# Side-chain replacements in a nanobody against a transmembrane protein

The target, a transmembrane protein or possibly one domain of it: MPASASDVLDFWFAEAHAAHWFAASADFDGQIRAQFGGAVEDAANGRLDGWTATPSGWLALLILLDQFPRNLYRHDPRAWATDPAAQRVALSGLSRGDDRQLPAIRRVFAYLPLEHAENPALQRRSVELFEALRVEAPPGEVARFDNFLDYARGHRDVIERFGRFPHRNAVLGRASTADEMDYLARPGAGF

The starting nanobody (VHH): QVQLQESGGGLVQAGGSLRLSCAASGIIDNVLAMAWYRQTPGKQRERIAIIIGGGKTNYVDSVKGRFTISRDDAKNTMYLQMNSLIPEDTAVYYCNLNTFSRYFGKSFWGRGTQVTVSS

Predicted structure:
Amino acid sequence: MPASASDVLDFWFAEAHAAHWFAASADFDGQIRAQFGGAVEDAANGRLDGWTATPSGWLALLILLDQFPRNLYRHDPRAWATDPAAQRVALSGLSRGDDRQLPAIRRVFAYLPLEHAENPALQRRSVELFEALRVEAPPGEVARFDNFLDYARGHRDVIERFGRFPHRNAVLGRASTADEMDYLARPGAGF
Amino acid sequence: QVQLQESGGGLVQAGGSLRLSCAASGIIDNVLAMAWYRQTPGKQRERIAIIIGGGKTNYVDSVKGRFTISRDDAKNTMYLQMNSLIPEDTAVYYCNLNTFSRYFGKSFWGRGTQVTVSS
């Protein structure tokens, strides 16, 4: 059965699932594959562009293009293959102000496609968006939104230094430079 | 939790060889780099050899040509072949594993194994 945009959002933003947004979980990945594997394929082939007619549909499409592939395709270039499409979809909705129609926590996932871009201009835009979002953070959530902004700045810094994300090199078959090797060997990550 | 266990250290005469092993257990995410470090008392750990996820290696000048880092994916084990040992190689040797799990880099360390090179 084809998943709807509301199915995607209800799943991703379910309170019990927030713990899995940024951590590996085989069970969570399995649920995504079972419920949304077909939708991820449809999004990748451009069949869900109609979802962008509403801000919620736009966000759901971004999750299918940017987030779910990272859950489904570990150690696989397909984790990032639809990032360019996610970036284009994100920029289009931002130009319409679609993010302004979403609660603050959901806006995070509208901006992440830019944070994931191997593109300095998109990285600068990502930081600007997370800075603005931090200003609007509810008082009880300031530390959480500080953390989101820290990650955006960390991603920008890596792209400013290398022009790309060295952690993707091995999976993408890209030869690492000596500077990137030193980065990859650093214990702990700025991310 | 990923756990690293070094073995293969010990006492060896100058000019001799040792092979250190670092066995990794647990669930290992995308490997960014594996490295060997060494430390003498009172000094900071020094990274001496590195192998990145694509297999490319690098070494500090003091060990280049004498030490070889490698890995055996079937055994989840990294090795350091140490040839032409000199007393200055005496140290505790540590293995290090850096991984990337979706959004986070993580770093794991072994407990170390003593290598002593007698003159």
């Amino acid at each position: 059965m084809p998943a709807s945009a509301s199915d995607v959002l209800d799943f991703w933003f379910a309170e019990a699932h927030a713990a899995h947004w940024f951590a590996a979980s085989a069970d969570f990945d399995g649920q995504i594959r079972a419920q949304f594997g077909g939708a991820v394929e449809d999004a990748a082939n451009g069949r869900l562009d109609g979802w962008t007619a509403t801000p919620s549909g736009w966000l759901a499409l971004l999750i299918l293009l940017d987030q779910f592939p990272r859950n489904l395709y570990r150690h696989d270039p397909r984790a990032w293959a639809t990032d360019p499409a996610a970036q284009r979809v994100a920029l289009s909705g931002l130009s319409r102000g679609d993010d302004r129609q979403l609660p603050a926590i959901r806006r995070v996932f509208a901006y992440l496609p830019l944070e994931h871009a191997e593109n300095p201009a998109l990285q600068r835009r990502s930081v600007e968006l997370f800075e603005a979002l931090r200003v609007e953070a509810p008082p009880g959530e300031v530390a959480r939104f500080d953390n989101f902004l820290d990650y955006a700045r960390g991603h920008r810094d890596v792209i400013e230094r290398f022009g790309r994300f060295p952690h993707r090199n091995a999976v993408l078959g890209r030869a690492s430079t000596a500077d990137e090797m030193d980065y990859l060997a650093r214990p702990g990550a700025g991310f | 939790q990923v756990q690293l266990q070094e073995s293969g250290g010990g006492l060896v005469q100058a000019g001799g060889s040792l092979r250190l092993s670092c066995a990794a257990s647990g669930i290992i995410d995308n490997v960014l780099a594996m490295a060997w470090y060494r430390q003498t008392p009172g000094k900071q750990r020094e990274r001496i050899a590195i192998i990145i996820g694509g297999g490319k290696t690098n070494y500090v000048d003091s060990v280049k040509g004498r030490f070889t880092i490698s890995r055996d994916d079937a055994k989840n084990t990294m090795y350091l072949q140490m040839n032409s040992l000199i007393p200055e190689d005496t140290a505790v040797y540590y293995c290090n594993l850096n991984t990337f799990s979706r959004y986070f880099g993580k770093s794991f360390w072994g407990r170390g194994t003593q290598v002593t090179v007698s003159s």

The site on the target combines helical residues, including Gln67, His167, Met181, Leu184 and Ala185, with loops around Phe22, His75 and Arg186 to Phe191. The nanobody meets it with its binding loops, CDR1, CDR2 and CDR3, and part of its framework. Numbering is sequential along each chain and follows no antibody scheme.

All structures and binding changes here are computed by a model, not measured. Each variant makes one replacement in the incumbent, the best design so far, and is compared with it.

## 1. Leu32 to Phe

With Leu32 changed to Phe, predicted affinity for the target worsens sharply. In CDR1, Leu32 rests against the target's His167 and Leu184, whereas the Phe variant cannot be placed reliably. Both side chains are hydrophobic, so the likely difficulty is shape: a broad, rigid ring may not fit where leucine does.

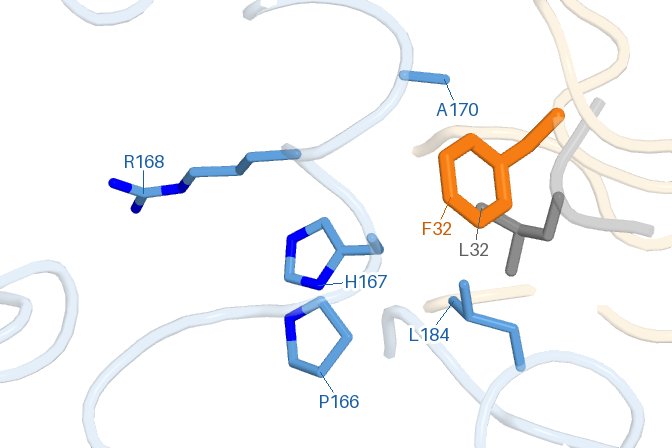
Leu32 to Phe near the target's His167 and Leu184, with the old side chain gray, the new one orange and target residues blue. Each close-up shows one of several predicted models, with close polar atoms joined by dashes; the text follows the consensus of the predictions, so the two can differ.

## 2. Asn98 to Ile

The Asn98 to Ile variant's predicted affinity decreases greatly. Asn98, in CDR3, hydrogen-bonds to the target's backbone at Leu184, Ala185 and Arg186, where a helix gives way to a loop. Isoleucine's side chain cannot make such bonds, which may be why the model finds no convincing arrangement for the complex.

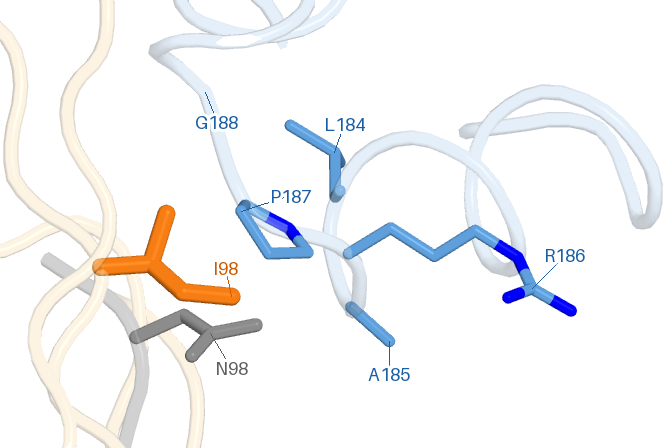
Asn98 to Ile beside the target's Leu184, Ala185 and Arg186.

## 3. Gly105 to Ala

Under Gly105 to Ala, the interface is predicted to become weaker. This CDR3 glycine only grazes the target's Ala189, and the alanine variant's position on the target is uncertain. A methyl group can alter a loop's conformational preferences, but so faint a contact does not explain the loss.

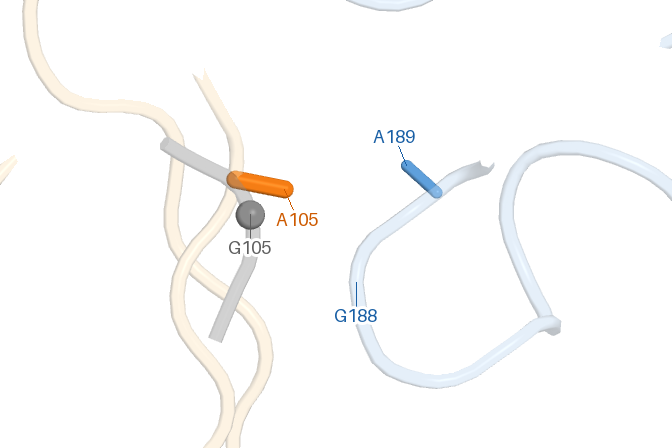
Gly105 to Ala beside the target's Gly188 and Ala189.

## 4. Arg102 to Trp

Replacing Arg102 with Trp worsens predicted affinity. From CDR3, the arginine hydrogen-bonds to the target's backbone at Trp21 and Gln67 and to the side chains of Gln67 and Asn71. The variant yields no dependable binding geometry. Tryptophan removes a positive charge near the target's Arg74, but any relief seems outweighed by losing arginine's reach and hydrogen-bond donors.

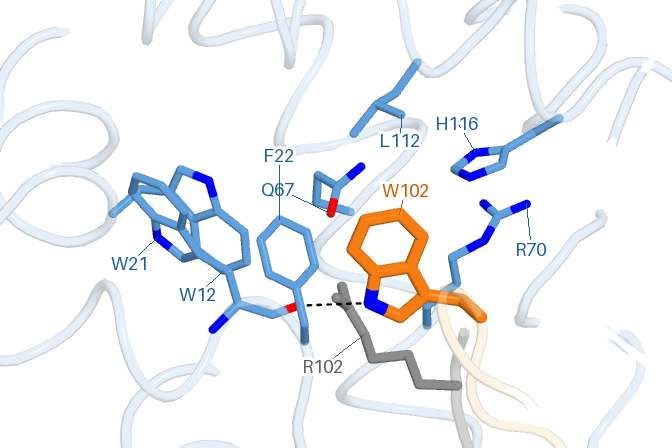
Arg102 to Trp among the target's Trp21, Phe22, Gln67 and Arg70.

## 5. Asn30 to Gln

The Asn30 to Gln variant's computed affinity increases greatly. Asn30, in CDR1, lies against the target's His75, while Gln30 forms a hydrogen bond to the backbone of the target's His167. Glutamine carries the same amide one methylene farther out, plausibly enough to reach a partner that asparagine misses. This variant becomes the incumbent.

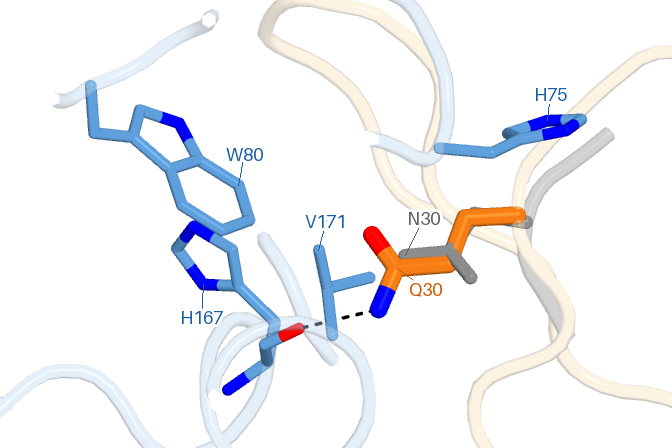
Asn30 to Gln with the target's His75, Trp80, His167 and Val171.

## 6. Asn98 to Leu

With Leu in place of Asn98, the modelled interface becomes much weaker, and the Gln30 design remains the incumbent. Leucine resembles asparagine in outline but offers no polar atoms to the target's backbone from Leu184 to Arg186. The complex is left poorly defined, suggesting that filling the space is not enough at this CDR3 position.

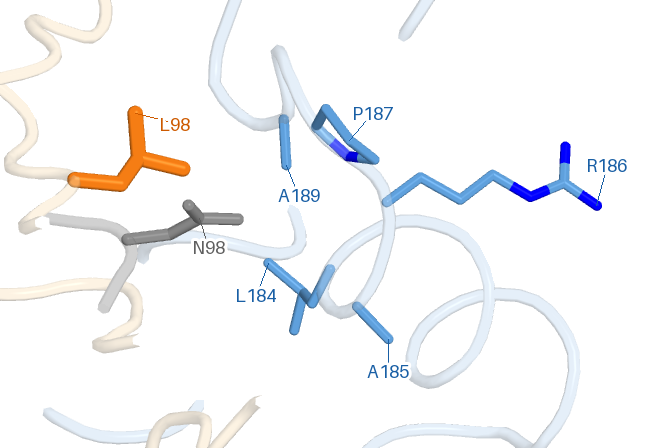
Asn98 to Leu near the target's Leu184 through Pro187.

## 7. Asn98 to Asp

Changing Asn98 to Asp worsens predicted affinity severely. No trustworthy placement emerges, although aspartate is almost the same size and shape as asparagine. Its carboxylate accepts hydrogen bonds but cannot donate them. The target's backbone at Leu184 to Arg186 probably presents carbonyl oxygens, which would suit an amide donor and repel a negative charge.

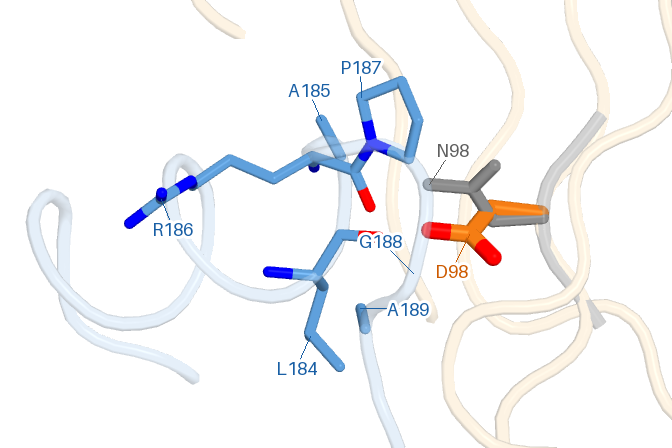
Asn98 to Asp, laid onto the earlier design's pose, near the target's Leu184 through Ala189.

## 8. Asn98 to Lys

The Asn98 to Lys variant's predicted affinity falls steeply. Lysine still hydrogen-bonds to the target's backbone at Arg186, but no longer at Leu184 or Ala185. The binder's Ala33 loses its packing on those same residues, and its Leu32 leaves the target's Ala189.

New contacts appear elsewhere: the binder's Asp29 forms a salt bridge with Arg74, its Ile28 meets Ser25, and its Ser107 meets Gly188. The longer side chain seems to shift the nanobody, and these gains do not compensate for the disrupted fit.

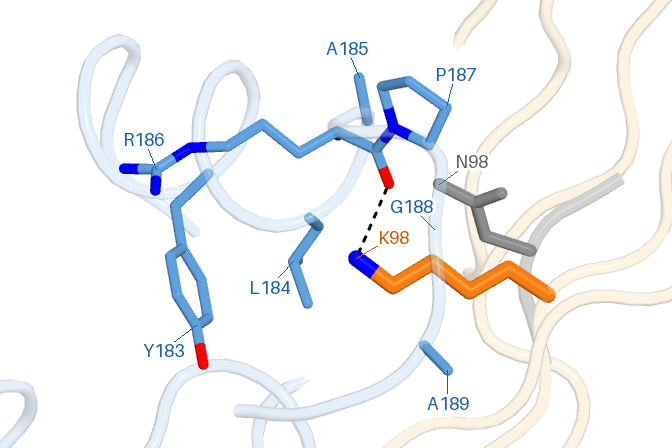
Asn98 to Lys along the target's Tyr183 through Ala189.

## 9. Ile52 to Pro

Under Ile52 to Pro, the interface is expected to become far weaker. Ile52, in CDR2, makes hydrophobic contact with the target's Met181 and Leu184, while the proline variant has no well-defined position. Proline reaches less far and constrains the backbone, so lost packing and a distorted CDR2 are both plausible causes.

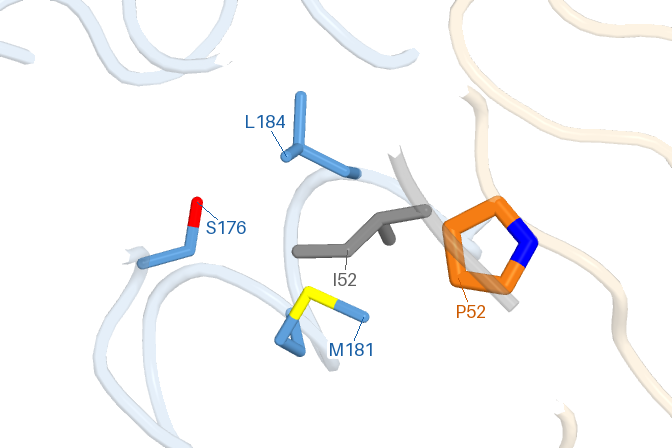
Ile52 to Pro with the target's Ser176, Met181 and Leu184.

## 10. Ser107 to Asn

With Ser107 changed to Asn, computed affinity worsens greatly. This CDR3 serine sits against the target's Pro187, and the model cannot settle the asparagine variant onto the site. The larger amide may crowd the proline ring, which offers it no side-chain hydrogen-bond partner.

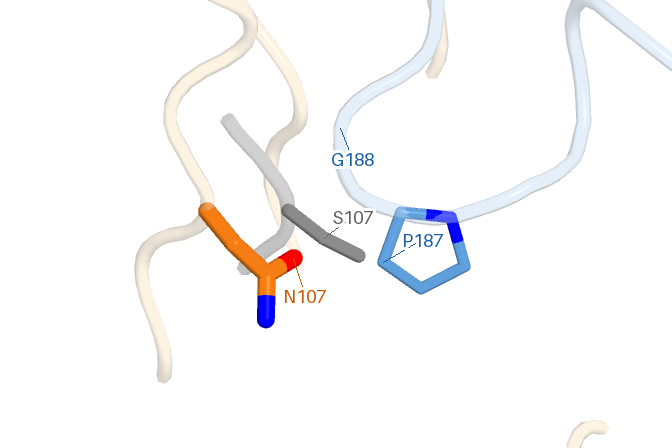
Ser107 to Asn beside the target's Pro187 and Gly188.

## 11. Gly54 to Asp

The Gly54 to Asp variant's predicted affinity increases. Gly54, in CDR2, has no persistent contact with the target, and aspartate only brushes the target's Ala170, Ala175 and Ser176. These light contacts do not account for the gain, though a steadier loop or a more favorable charge distribution might. Asp54 joins Gln30 in the incumbent.

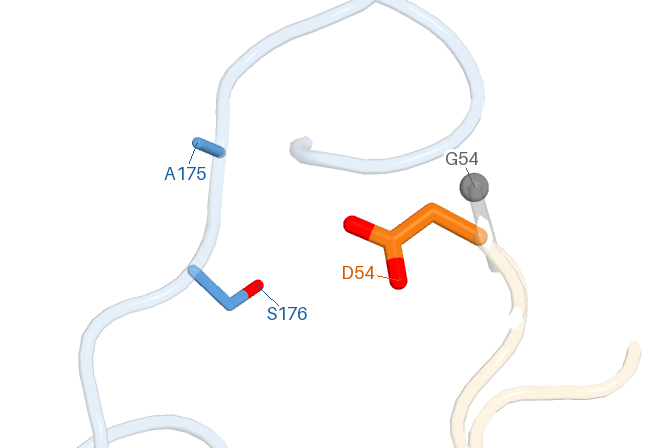
Gly54 to Asp near the target's Ala175 and Ser176.

## 12. Phe104 to Leu

Under Phe104 to Leu, the predicted interface becomes neither stronger nor weaker, so the incumbent keeps Phe104. This CDR3 ring lies against the target's Phe22 and Tyr151, whereas leucine makes no lasting contact.

The surrounding contacts rearrange. The binder's Tyr103 trades its hydrogen bond to Gln67 for one to His116 and leans on Tyr151, while its Phe100 meets Phe191. The binder's Gly105 loses a backbone bond to Gly190, and its Leu32 leaves Ala189. The neighboring aromatics may be making up for the missing ring.

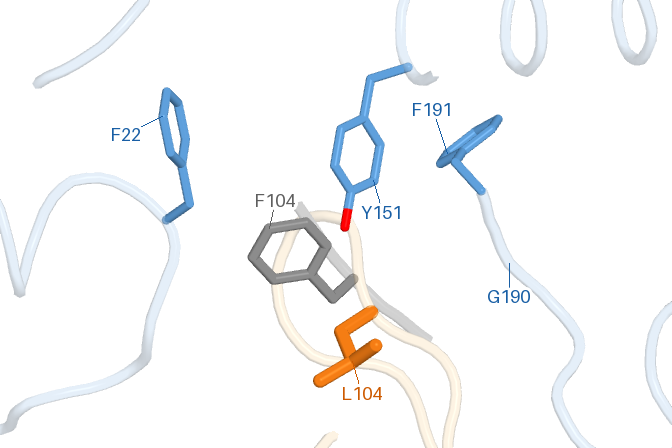
Phe104 to Leu with the target's Phe22, Tyr151, Gly190 and Phe191.

## 13. Tyr103 to Asn

Replacing Tyr103 with Asn improves predicted affinity. In CDR3, tyrosine contacts the target's Phe22 and His116 and hydrogen-bonds to Gln67; asparagine keeps only the Phe22 contact. The contacts alone do not explain the improvement. One possibility is that a smaller residue lets the loop settle more comfortably around Arg102. Asn103 is carried forward with Gln30 and Asp54.

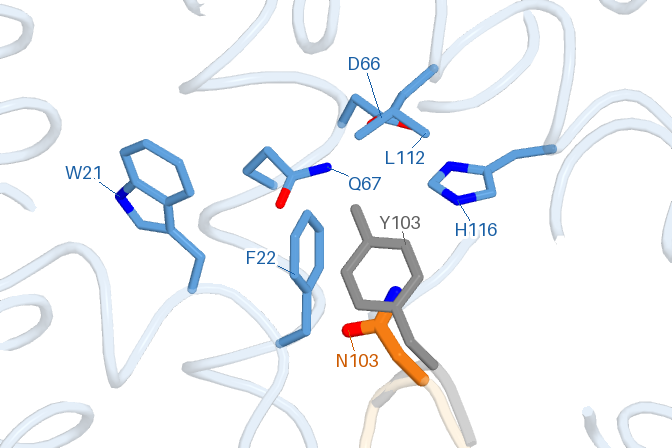
Tyr103 to Asn among the target's Trp21, Phe22, Gln67 and His116.

## 14. Leu32 to Pro

The Leu32 to Pro variant's modelled affinity decreases sharply. In the incumbent, this CDR1 leucine nestles against the target's His167, Leu184 and Ala189, but the proline variant cannot be positioned with confidence. Proline is shorter and may bend the loop. Together with the Phe result, this suggests that leucine's particular shape matters beyond its hydrophobicity.

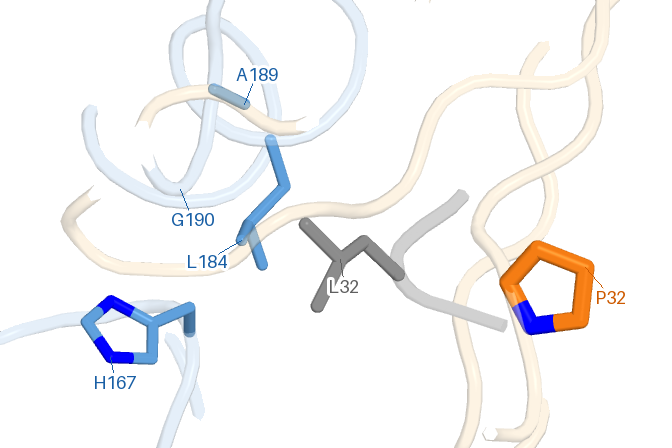
Leu32 to Pro, laid onto the earlier design's pose, with the target's His167, Leu184, Ala189 and Gly190.

## 15. Gly105 to Lys

With Lys in place of Gly105, the interface is predicted to stay about as strong, and the incumbent is unchanged. Lysine preserves glycine's backbone-to-backbone hydrogen bond with the target's Gly190 and adds a bond to the backbone of Arg186. The binder's Ser107 gains packing and a hydrogen bond at Gly188, and its Phe100 moves from Gly190 to Phe191. Meanwhile, its Gln30 leaves Val171 and its Leu32 leaves Ala189.

Gains and losses appear to cancel. Since lysine is tolerated, simple lack of room is an unlikely explanation for the alanine result, although that replacement is made in an earlier design.

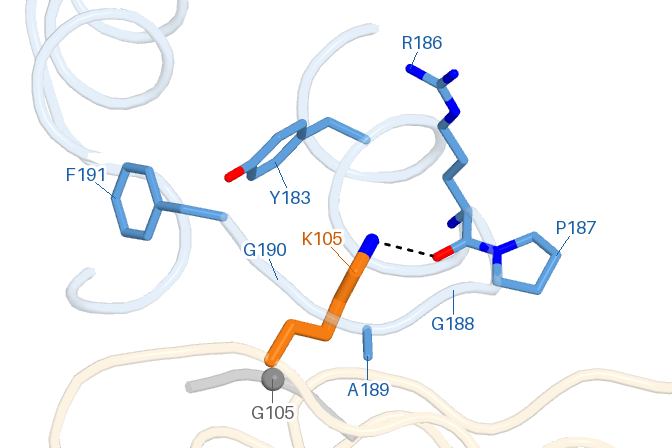
Gly105 to Lys near the target's Arg186 through Phe191.

## 16. Asn98 to Pro

Changing Asn98 to Pro greatly worsens expected affinity, and the binding arrangement becomes uncertain. Proline has no donor for the target's backbone at Leu184 to Arg186 and may also distort the base of CDR3. Like Ile, Leu, Asp and Lys, it lacks the compact, neutral amide that this spot appears to need.

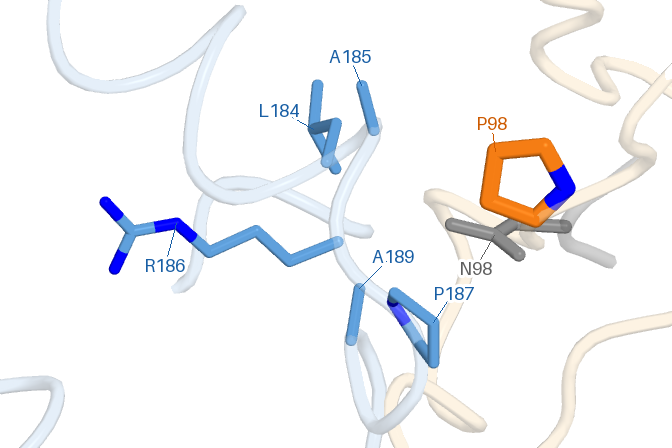
Asn98 to Pro, laid onto the earlier design's pose, near the target's Leu184 through Pro187.

## 17. Asp29 to Gln

The Asp29 to Gln variant's predicted affinity decreases. Either residue at this CDR1 position makes only glancing contact with the target's His75, but the neighboring binder residue, Gln30, loses its packing on the target's Val171. Aspartate may help hold the loop in place, or its charge may suit the region around the target's Arg74.

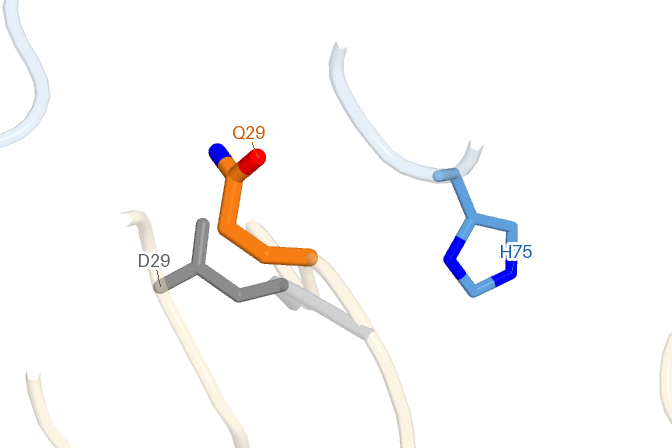
Asp29 to Gln beside the target's His75.

## 18. Phe100 to Asp

Under Phe100 to Asp, the computed interface becomes much weaker. The CDR3 ring covers the target's His167 and Gly190, while aspartate reaches only His167. The binder's Arg102 also loses its bond to the backbone of Gln67 and its packing on Arg70, though framework Trp109 gains contact with the target's Pro187. A small, charged group probably cannot replace the ring's nonpolar surface or its support for the rest of the loop.

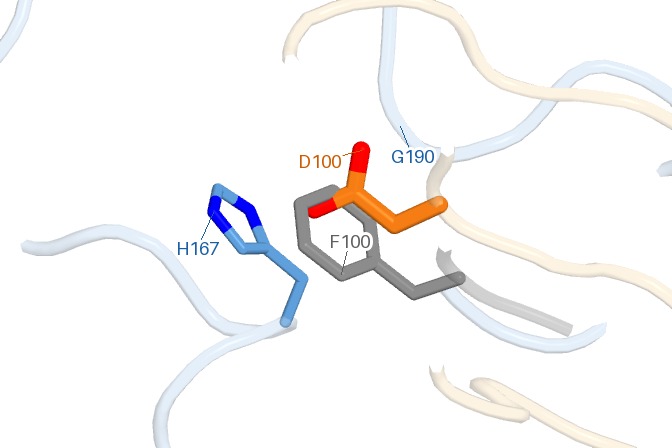
Phe100 to Asp with the target's His167 and Gly190.

## The final design and what the target wants

The best design overall carries Asn30 to Gln, Gly54 to Asp and Tyr103 to Asn. It is predicted to bind far better than the starting nanobody, and its interface is modelled with confidence.

Final sequence: QVQLQESGGGLVQAGGSLRLSCAASGIIDQVLAMAWYRQTPGKQRERIAIIIGDGKTNYVDSVKGRFTISRDDAKNTMYLQMNSLIPEDTAVYYCNLNTFSRNFGKSFWGRGTQVTVSS

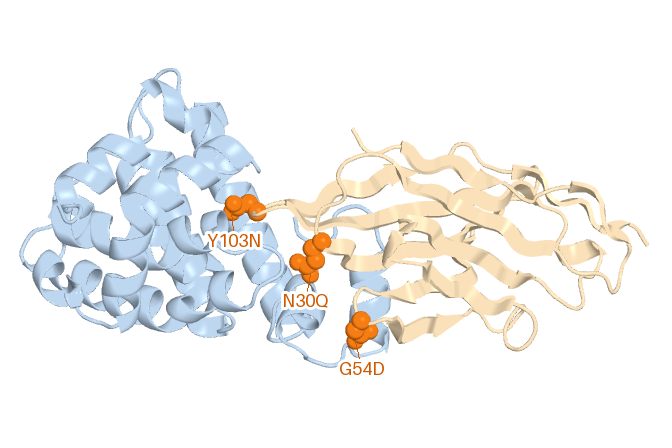
The whole final complex, with the target pale blue, the binder pale orange and side chains that differ from the start shown as orange spheres.

The predictions favor polar side chains of the right length to reach the target's backbone. The binder's Asn98 is the clearest case, bonding to Leu184 through Arg186, and every replacement tried there brings a large predicted loss. Its Gln30 reaches the backbone of His167, and its Arg102 engages Trp21, Gln67 and Asn71.

They also favor closely fitted packing: in the binder, leucine at 32 against His167 and Leu184, isoleucine at 52 against Met181 and Leu184, phenylalanine at 100 over His167 and Gly190, and a small serine at 107 beside Pro187. The binder's Arg47 salt bridge to Asp182 and its Lys56 bond to the backbone of Ser176 persist, but neither is tested by replacement.

For less clear reasons, the model prefers aspartate at binder positions 29 and 54 and asparagine over tyrosine at 103. It tolerates leucine at 104 and lysine at 105 without benefit. The predictions argue against proline at 32, 52 or 98, extra bulk at 32 or 107, tryptophan at 102, alanine at 105, and negative charge at 98 or 100.